Researcher: The target is bacterial flavodoxin: MSKVAVVYWSGTGNTEAMAMAVAEGAKGKGAEVSVITAAEFSPEQVGEYSAIAFGCPSMGSEQLEESEFEPMFTACEGRLSGKNIALFGSYGWGDGEWMRSWESRCNDDGANLACESVICNEAPDDDALVACRELGASLA

The starting minibinder is: GNHYESKEEKELKKQLKQLFIEFERDLRKAKSKKAMEAVYAKYEKRYEKLKEANPEFKEVLEKAAKYMGTLMKVALAELEKAQ

Here is the predicted structure of the unmutated complex.
């Protein structure tokens, strides 16, 4: 039984909808899934999960959310080497630069990006929700 | 479509990016709804100057205005959670 965490921040609910679809996909493959907000997740929890999906929308100038998500993620980075992870999020501005930068950062941390990151413009449509379920399934 | 960004469009997007950085930073410093509204008004004036100077990039400016509203909405919601 794999244990998967879906760890996210959401400002307008779009990334939260994606997070729920990710959790559904992982559950569908038999994983034990925890859905956890950025404010509730700590670096000590990283080792409790075989894989982690991280979700954060594009903020400001194509950056991770600075008040809750960025501090949590930074605190976790020292524990991500070799860790099986995947990334997702929505954006309202730009063309996905935050996700490309975030992927590069995860690679520099030594994390294993298990699949293509899933992004969508504003609210996820049906195709984006299917991609989120597939992302979750890949971590199970 | 085939979309080539002009130097003028790239410069506008850079100025909007800097505006968003500063706006979010000032919103984070604001400790009340009234203070956040004053921050919003300050950056709305700066946005309007960019809009007046760049009338041909209407779509970019409309998306930027929408995004300013989103940042403000998120900041207000975060303030409520902290109280």
């Amino acid at each position: 039984m794999s244990k998967v965490a879906v760890v996210y921040w959401s400002g307008t609910g779009n990334t939260e909808a994606m997070a729920m679809a990710v959790a559904e996909g992982a559950k569908g493959k038999g994983a034990e899934v925890s859905v956890i907000t950025a404010a509730e997740f700590s670096p000590e929890q990283v080792g409790e999960y075989s894989a982690i999906a991280f979700g954060c929308p594009s903020m400001g100038s194509e950056q991770l959310e600075e008040s809750e998500f960025e501090p949590m993620f930074t605190a976790c980075e020292g524990r991500l080497s070799g860790k099986n992870i995947a990334l997702f999020g929505s954006y309202g501005w730009g063309d996905g630069e935050w996700m490309r930068s975030w992927e590069s950062r995860c690679n520099d941390d030594g994390a294993n990006l298990a699949c293509e990151s899933v992004i969508c413009n504003e609210a996820p449509d049906d195709d984006a929700l299917v991609a989120c379920r597939e992302l979750g399934a890949s971590l199970a | 479509g085939n979309h080539y960004e002009s130097k003028e469009e790239k410069e506008l997007k850079k100025q909007l990016k800097q505006l968003f950085i500063e706006f979010e930073r000032d919103l984070r410093k604001a400790k009340s709804k009234k203070a956040m509204e004053a921050v919003y008004a300050k950056y709305e004036k700066r946005y309007e100057k960019l809009k007046e100077a760049n009338p041909e990039f209407k779509e970019v400016l409309e998306k930027a205005a929408k995004y300013m509203g989103t940042l403000m909405k998120v900041a207000l919601a975060e303030l409520e959670k902290a109280q």

Modeller: All structures and outcomes here are computed predictions, untested by experiment.

Researcher: Does histidine in place of the binder's Thr70 outperform the starting design?

Modeller: No, it is predicted to underperform. Thr70 only grazes the target's Thr12, and the variant has no reliable pose. A bulky ring may not fit there.

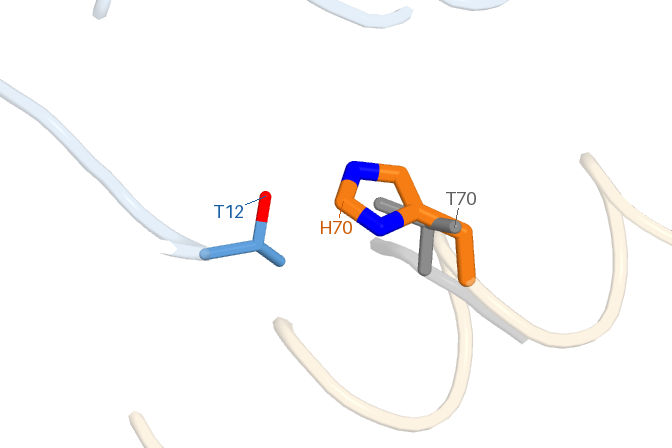
Histidine replacing Thr70 near the target's Thr12, with the old side chain gray, the new one orange and target residues blue. Here and below, any dashes link polar atoms that lie close in one sampled model; some don't hold up in repeat predictions, and the text doesn't count them.

Researcher: How is binding affected by glutamate in place of Val74 and arginine in place of Glu78?

Modeller: Negatively, in the prediction, with no dependable pose. Val74 packs against the target's Trp9 and Gly11, where a charge is probably unwelcome. That could mask any benefit from removing Glu78's like charge near the target's Glu68.

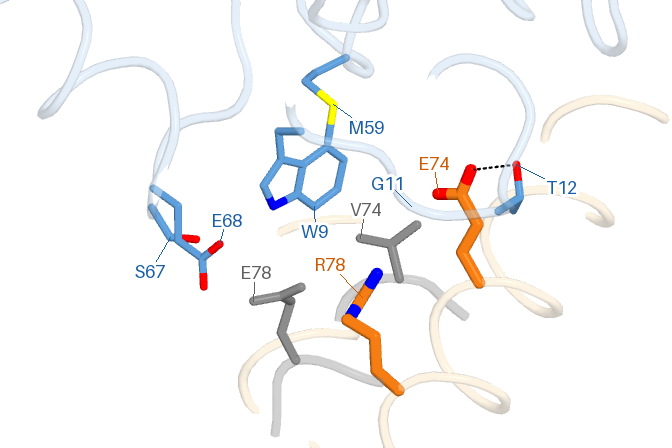
Glutamate replacing Val74 and arginine replacing Glu78, with the target's Trp9, Gly11 and Glu68.

Researcher: Do glycine in place of Lys17 and threonine in place of Ile21 improve recognition?

Modeller: Yes, predicted recognition improves, and this becomes the baseline. Gly17 gives up a salt bridge to the target's Glu97, while Thr21 trades packing on the target's Ser61 for a hydrogen bond to its backbone. The binder's Arg25 gains a salt bridge to the target's Glu66, though Lys81 loses one and Tyr67 loses some packing. Smaller side chains may let the first helix settle closer.

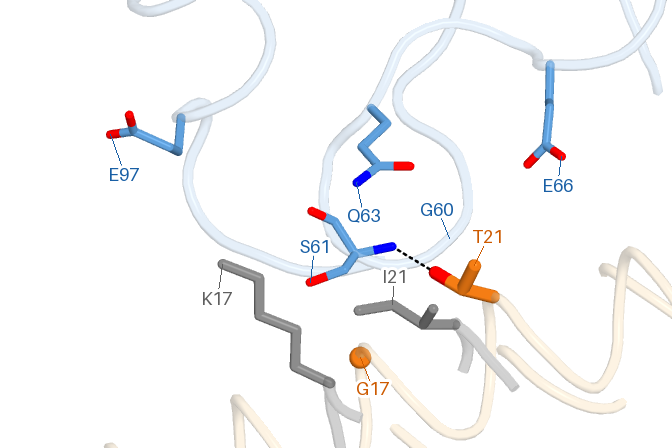
Glycine replacing Lys17 and threonine replacing Ile21, with the target's Gly60, Ser61 and Glu97.

Researcher: With glutamine in place of Arg25 and alanine in place of Val74, would binding suffer?

Modeller: Yes, it is expected to, and the pose becomes uncertain. Glutamine lacks the charge to pair with the target's Glu66, and alanine offers the target's Trp9 less surface. Either could be responsible.

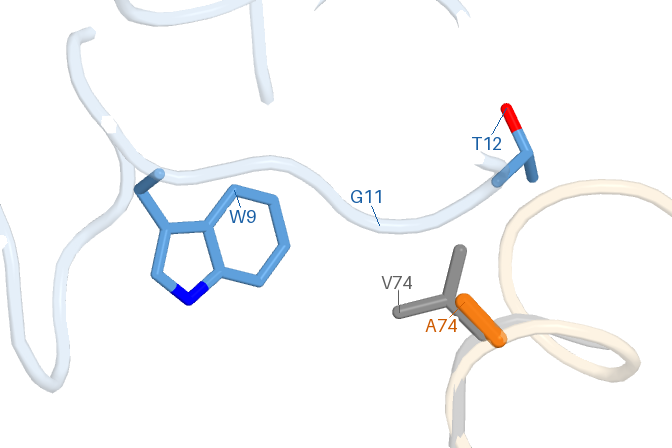
Alanine replacing Val74, laid onto the earlier pose, with the target's Trp9 and Gly11.

Researcher: Are tyrosine in place of Phe20 and alanine in place of Lys66 bad news?

Modeller: Yes, very bad news for predicted binding, and no credible pose emerges. Phe20 rests against the target's Gly60 and Trp93, where a hydroxyl may be hard to bury. Alanine also cannot keep Lys66's salt bridge to the target's Glu122.

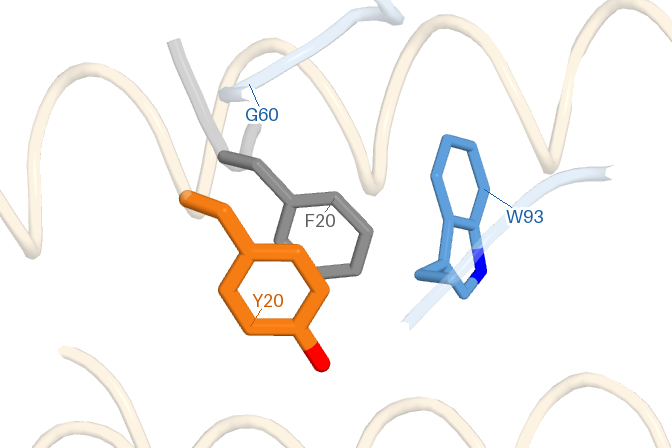
Tyrosine replacing Phe20, with the target's Gly60 and Trp93.

Researcher: Up, down or flat: arginine in place of Lys13 and methionine in place of Arg28?

Modeller: Down, as modelled. Lys13 lies against the target's Trp93, which arginine only brushes. Neutral Met28 loses both the salt bridge to the target's Glu66 and the packing on its Ser67.

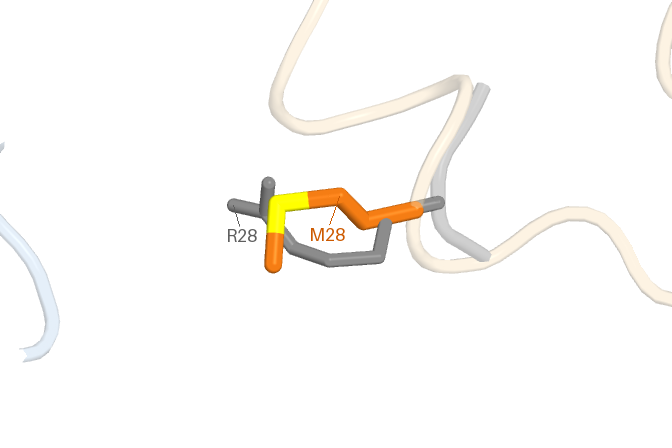
Methionine replacing Arg28, with the old binder laid onto the new pose and no target residue close enough to draw.

Researcher: Does the variant with tyrosine in place of Phe20 and serine in place of Tyr67 beat the baseline?

Modeller: No, it is predicted to fall far short, without a trustworthy pose. Tyr67 covers the target's Gly92 and Trp93 and hydrogen-bonds to the backbone of its Ser58 and Gly60. Serine is probably too short for either job, and Tyr20 again adds a hydroxyl to a packed site.

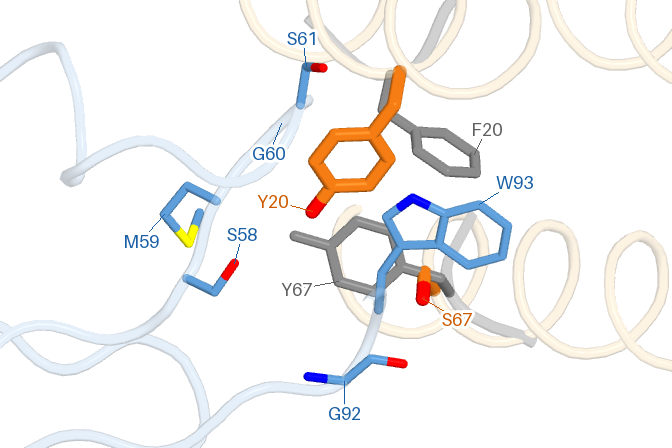
Serine replacing Tyr67 and tyrosine replacing Phe20, laid onto the earlier pose, with the target's Gly60, Gly92 and Trp93.

Researcher: What does lysine in place of Ala77 do to binding?

Modeller: Little, by the prediction, so the baseline stays. Alanine makes no lasting contact, and lysine merely skims the target's Gly11, finding no charged partner.

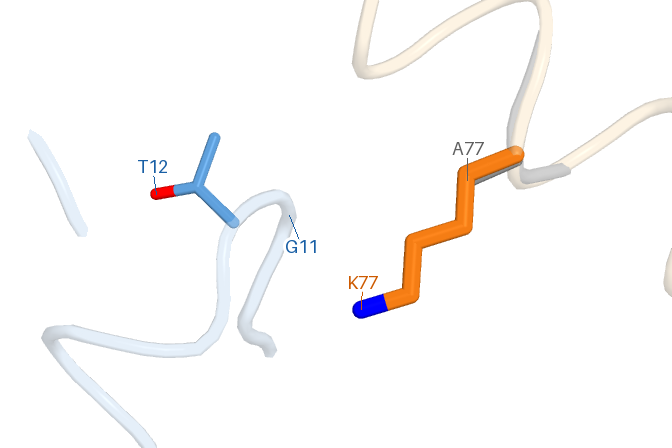
Lysine replacing Ala77, with the target's Gly11 and Thr12.

Researcher: Does histidine in place of Tyr67 improve recognition?

Modeller: No, predicted recognition worsens. Histidine still meets the target's Trp93 but loses its Gly92 and the backbone hydrogen bonds. The smaller, more polar ring probably fills this site less well.

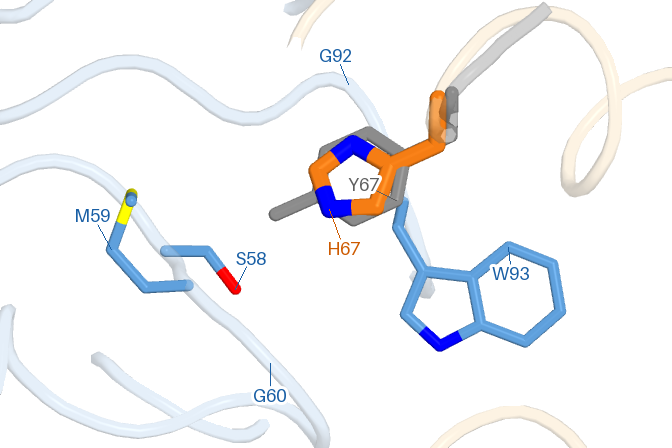
Histidine replacing Tyr67, with the target's Gly60, Gly92 and Trp93.

Researcher: Would binding suffer with phenylalanine in place of Gly17 and leucine in place of Phe20?

Modeller: Yes, severely in the model, which finds no convincing pose. Gly17 sits just off the target's Gly60 and Ser61, so a ring could collide with that loop. Leucine also removes a flat aromatic face from beside the target's Trp93.

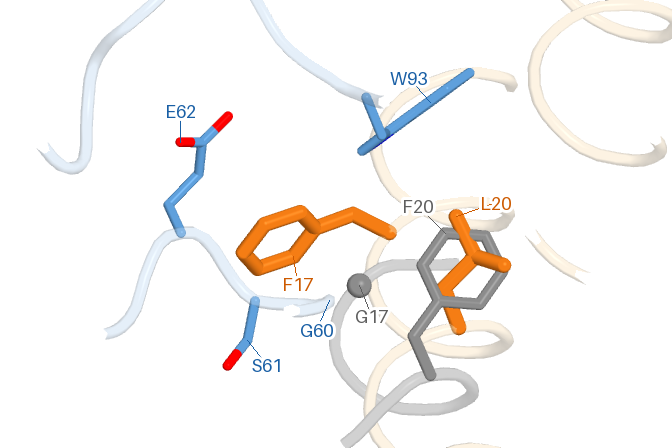
Phenylalanine replacing Gly17 and leucine replacing Phe20, with the target's Gly60, Ser61 and Trp93.

Researcher: Is it bad news to have phenylalanine in place of Tyr67 and arginine in place of Glu78?

Modeller: No, it brings a large predicted gain and becomes the baseline. Phe67 gives up the hydrogen bonds but stays against the target's Gly92 and Trp93, and the binder's Val60 joins in on Trp93. Arg78 swaps likely repulsion for a salt bridge to the target's Glu65 and a hydrogen bond to its Ser67. This suggests Glu74 was the trouble in the earlier Arg78 variant.

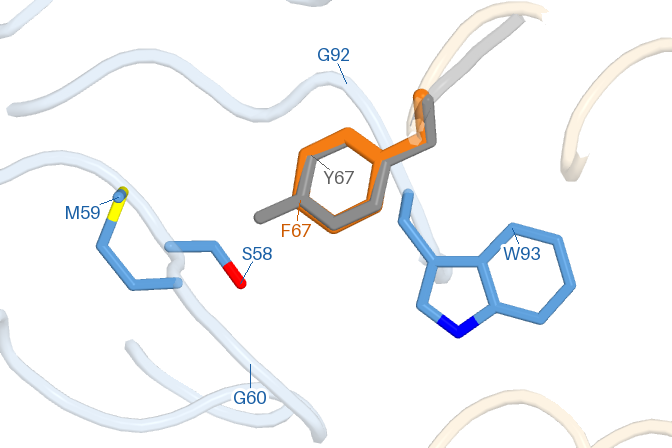
Phenylalanine replacing Tyr67, with the target's Met59, Gly92 and Trp93.

Researcher: Up, down or flat: isoleucine in place of Thr70 and glutamine in place of Val74?

Modeller: Sharply down in the prediction, with no settled pose. Glutamine brings a polar amide to the spot where valine meets the target's Trp9 and Gly11, and isoleucine adds bulk near its Thr12. Their effects cannot be separated.

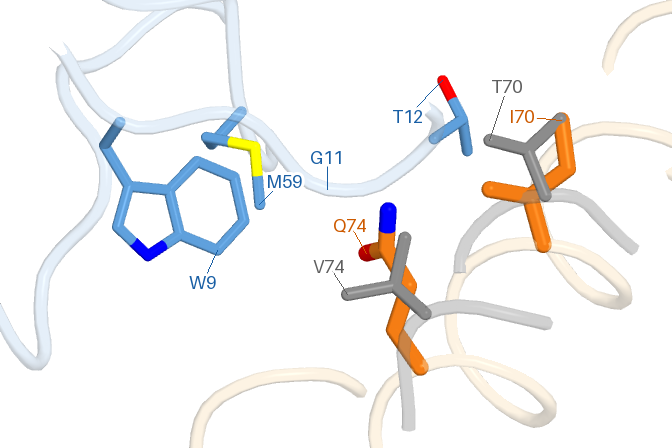
Isoleucine replacing Thr70 and glutamine replacing Val74, with the target's Trp9, Gly11 and Thr12.

Researcher: Do tyrosine in place of Phe20 and glutamine in place of Thr70 outperform the baseline?

Modeller: No, they are predicted to do far worse, and the pose is unresolved. Glutamine may crowd the target's Thr12. Each Tyr20 variant fares very poorly, suggesting that the target's Gly60 and Trp93 favor an unsubstituted ring, though that replacement never appears alone.

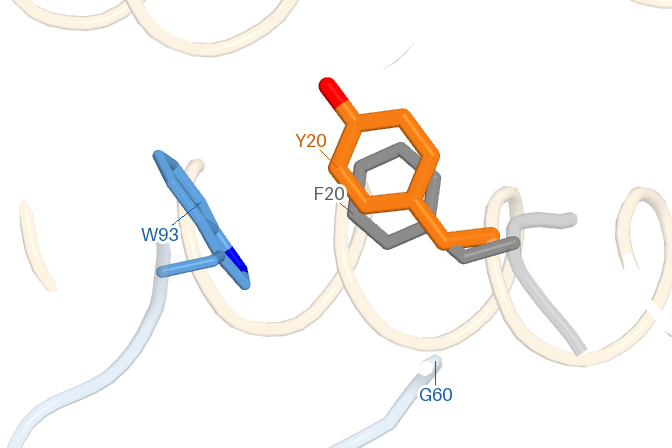
Tyrosine replacing Phe20, with the target's Gly60 and Trp93.

Researcher: How does binding respond to aspartate in place of Glu24 and isoleucine in place of Leu71?

Modeller: Very negatively, as computed. Glu24 lies along the target's Met59 and hydrogen-bonds to its Gly60 backbone. The shorter aspartate loses that bond and hardly reaches Met59, while Ile71 loses leucine's faint contact with it. The binder's Arg78 also loses its partners, and Val74 leaves the target's Trp9.

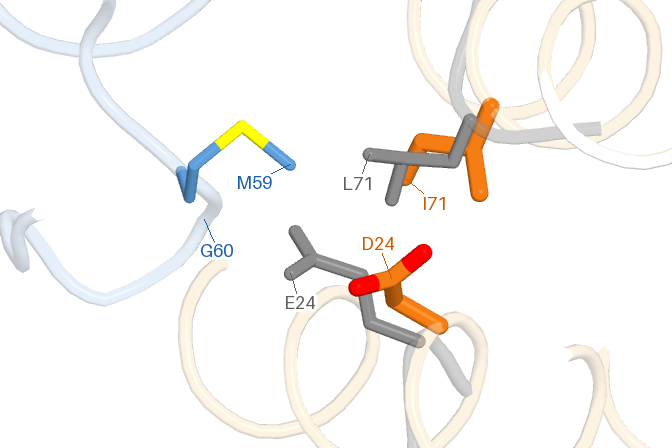
Aspartate replacing Glu24 and isoleucine replacing Leu71, with the target's Met59 and Gly60.

Researcher: Is recognition better with leucine in place of Ala64 and arginine in place of Lys66?

Modeller: No, predicted recognition is much worse. Leu64 still meets the target's Trp93 and Arg66 still pairs with its Glu122, but the binder shifts. Its Thr21 and Glu24 lose their original hydrogen bonds, and Phe20 moves from the target's Gly60 to Thr12. Leucine's bulk may be what displaces it.

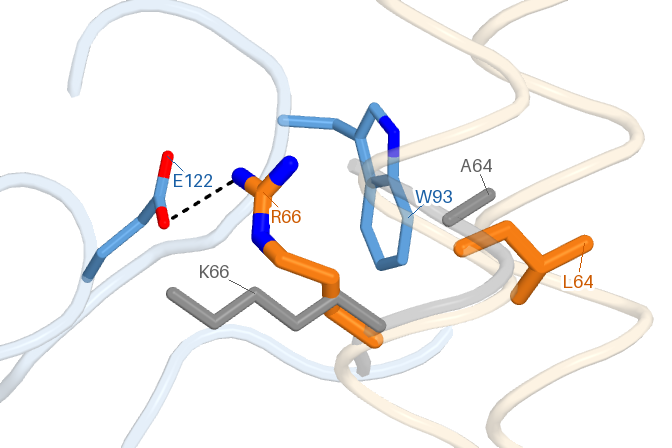
Leucine replacing Ala64 and arginine replacing Lys66, with the old binder laid onto the new pose beside the target's Trp93 and Glu122.

Researcher: Would binding suffer with valine in place of Lys63?

Modeller: No, it is predicted to improve, making this the baseline. Both residues rest on the target's Trp93, so the contacts alone don't explain the gain. A compact, uncharged side chain may suit that ring better here.

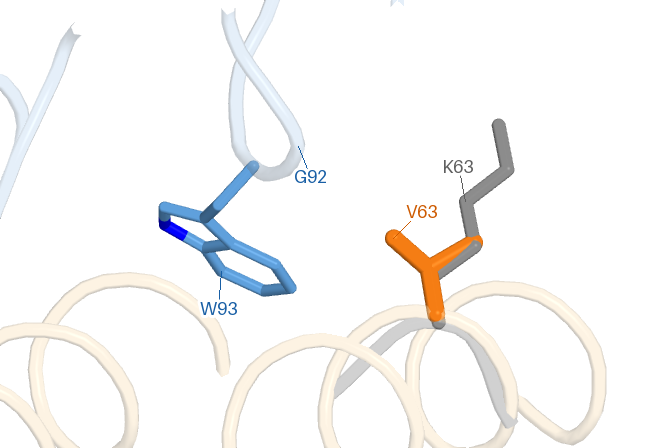
Valine replacing Lys63, with the target's Gly92 and Trp93.

Researcher: Is leucine in place of Glu44 bad news?

Modeller: Neither good nor bad in the prediction, and the baseline stands. This position is on the binder's second helix, and neither residue holds any contact with the target.

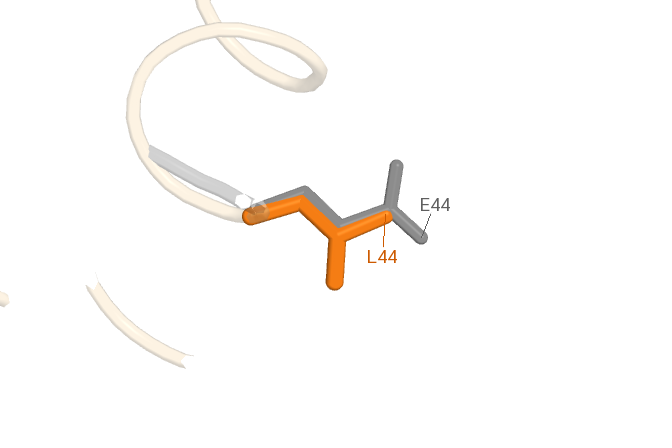
Leucine replacing Glu44, with no target residue close enough to draw.

Researcher: Up, down or flat: tyrosine in place of Phe67?

Modeller: Down, as predicted, so phenylalanine stays. Tyrosine regains a hydrogen bond to the target's Gly60 backbone and still covers its Gly92 and Trp93, but loses the packing that Phe67 now makes on its Met59. That bond apparently does not repay the lost nonpolar contact and the cost of burying a hydroxyl.

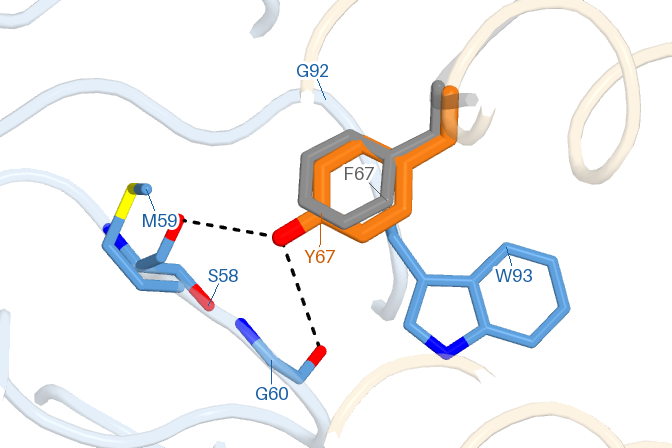
Tyrosine replacing Phe67, with the target's Met59, Gly60 and Trp93.

Researcher: Which design is best overall?

Modeller: The one carrying Gly17, Thr21, Val63, Phe67 and Arg78, predicted to bind far better than the start: GNHYESKEEKELKKQLGQLFTEFERDLRKAKSKKAMEAVYAKYEKRYEKLKEANPEFKEVLEVAAKFMGTLMKVALARLEKAQ

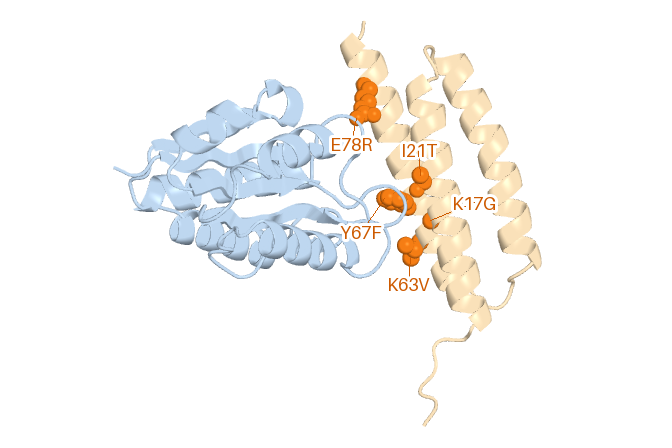
The final complex, with the target pale blue, the binder pale orange and the side chains that differ from the start as orange spheres.

Researcher: What does this target want from a binder?

Modeller: The predictions favor largely nonpolar cover for the target's Trp93, from the binder's Leu16, Phe20, Val60, Val63, Ala64 and Phe67, with Lys13 alongside. They also favor valine at binder position 74, against the target's Trp9 and Gly11.

Along the target's loop at Gly60 and Ser61, the favored arrangement is glycine at binder position 17, with Thr21 and Glu24 hydrogen-bonding to the backbone. Arginines at binder positions 25, 28 and 78 complement the target's Glu66 and Glu65.

The predictions argue against a smaller or more polar residue at binder position 67. More tentatively, since the evidence comes mostly from paired replacements, they disfavor tyrosine at 20, added bulk at 17, 64 or 70, a shorter side chain at 24, a polar or smaller one at 74, and removing the charges at 25 and 28.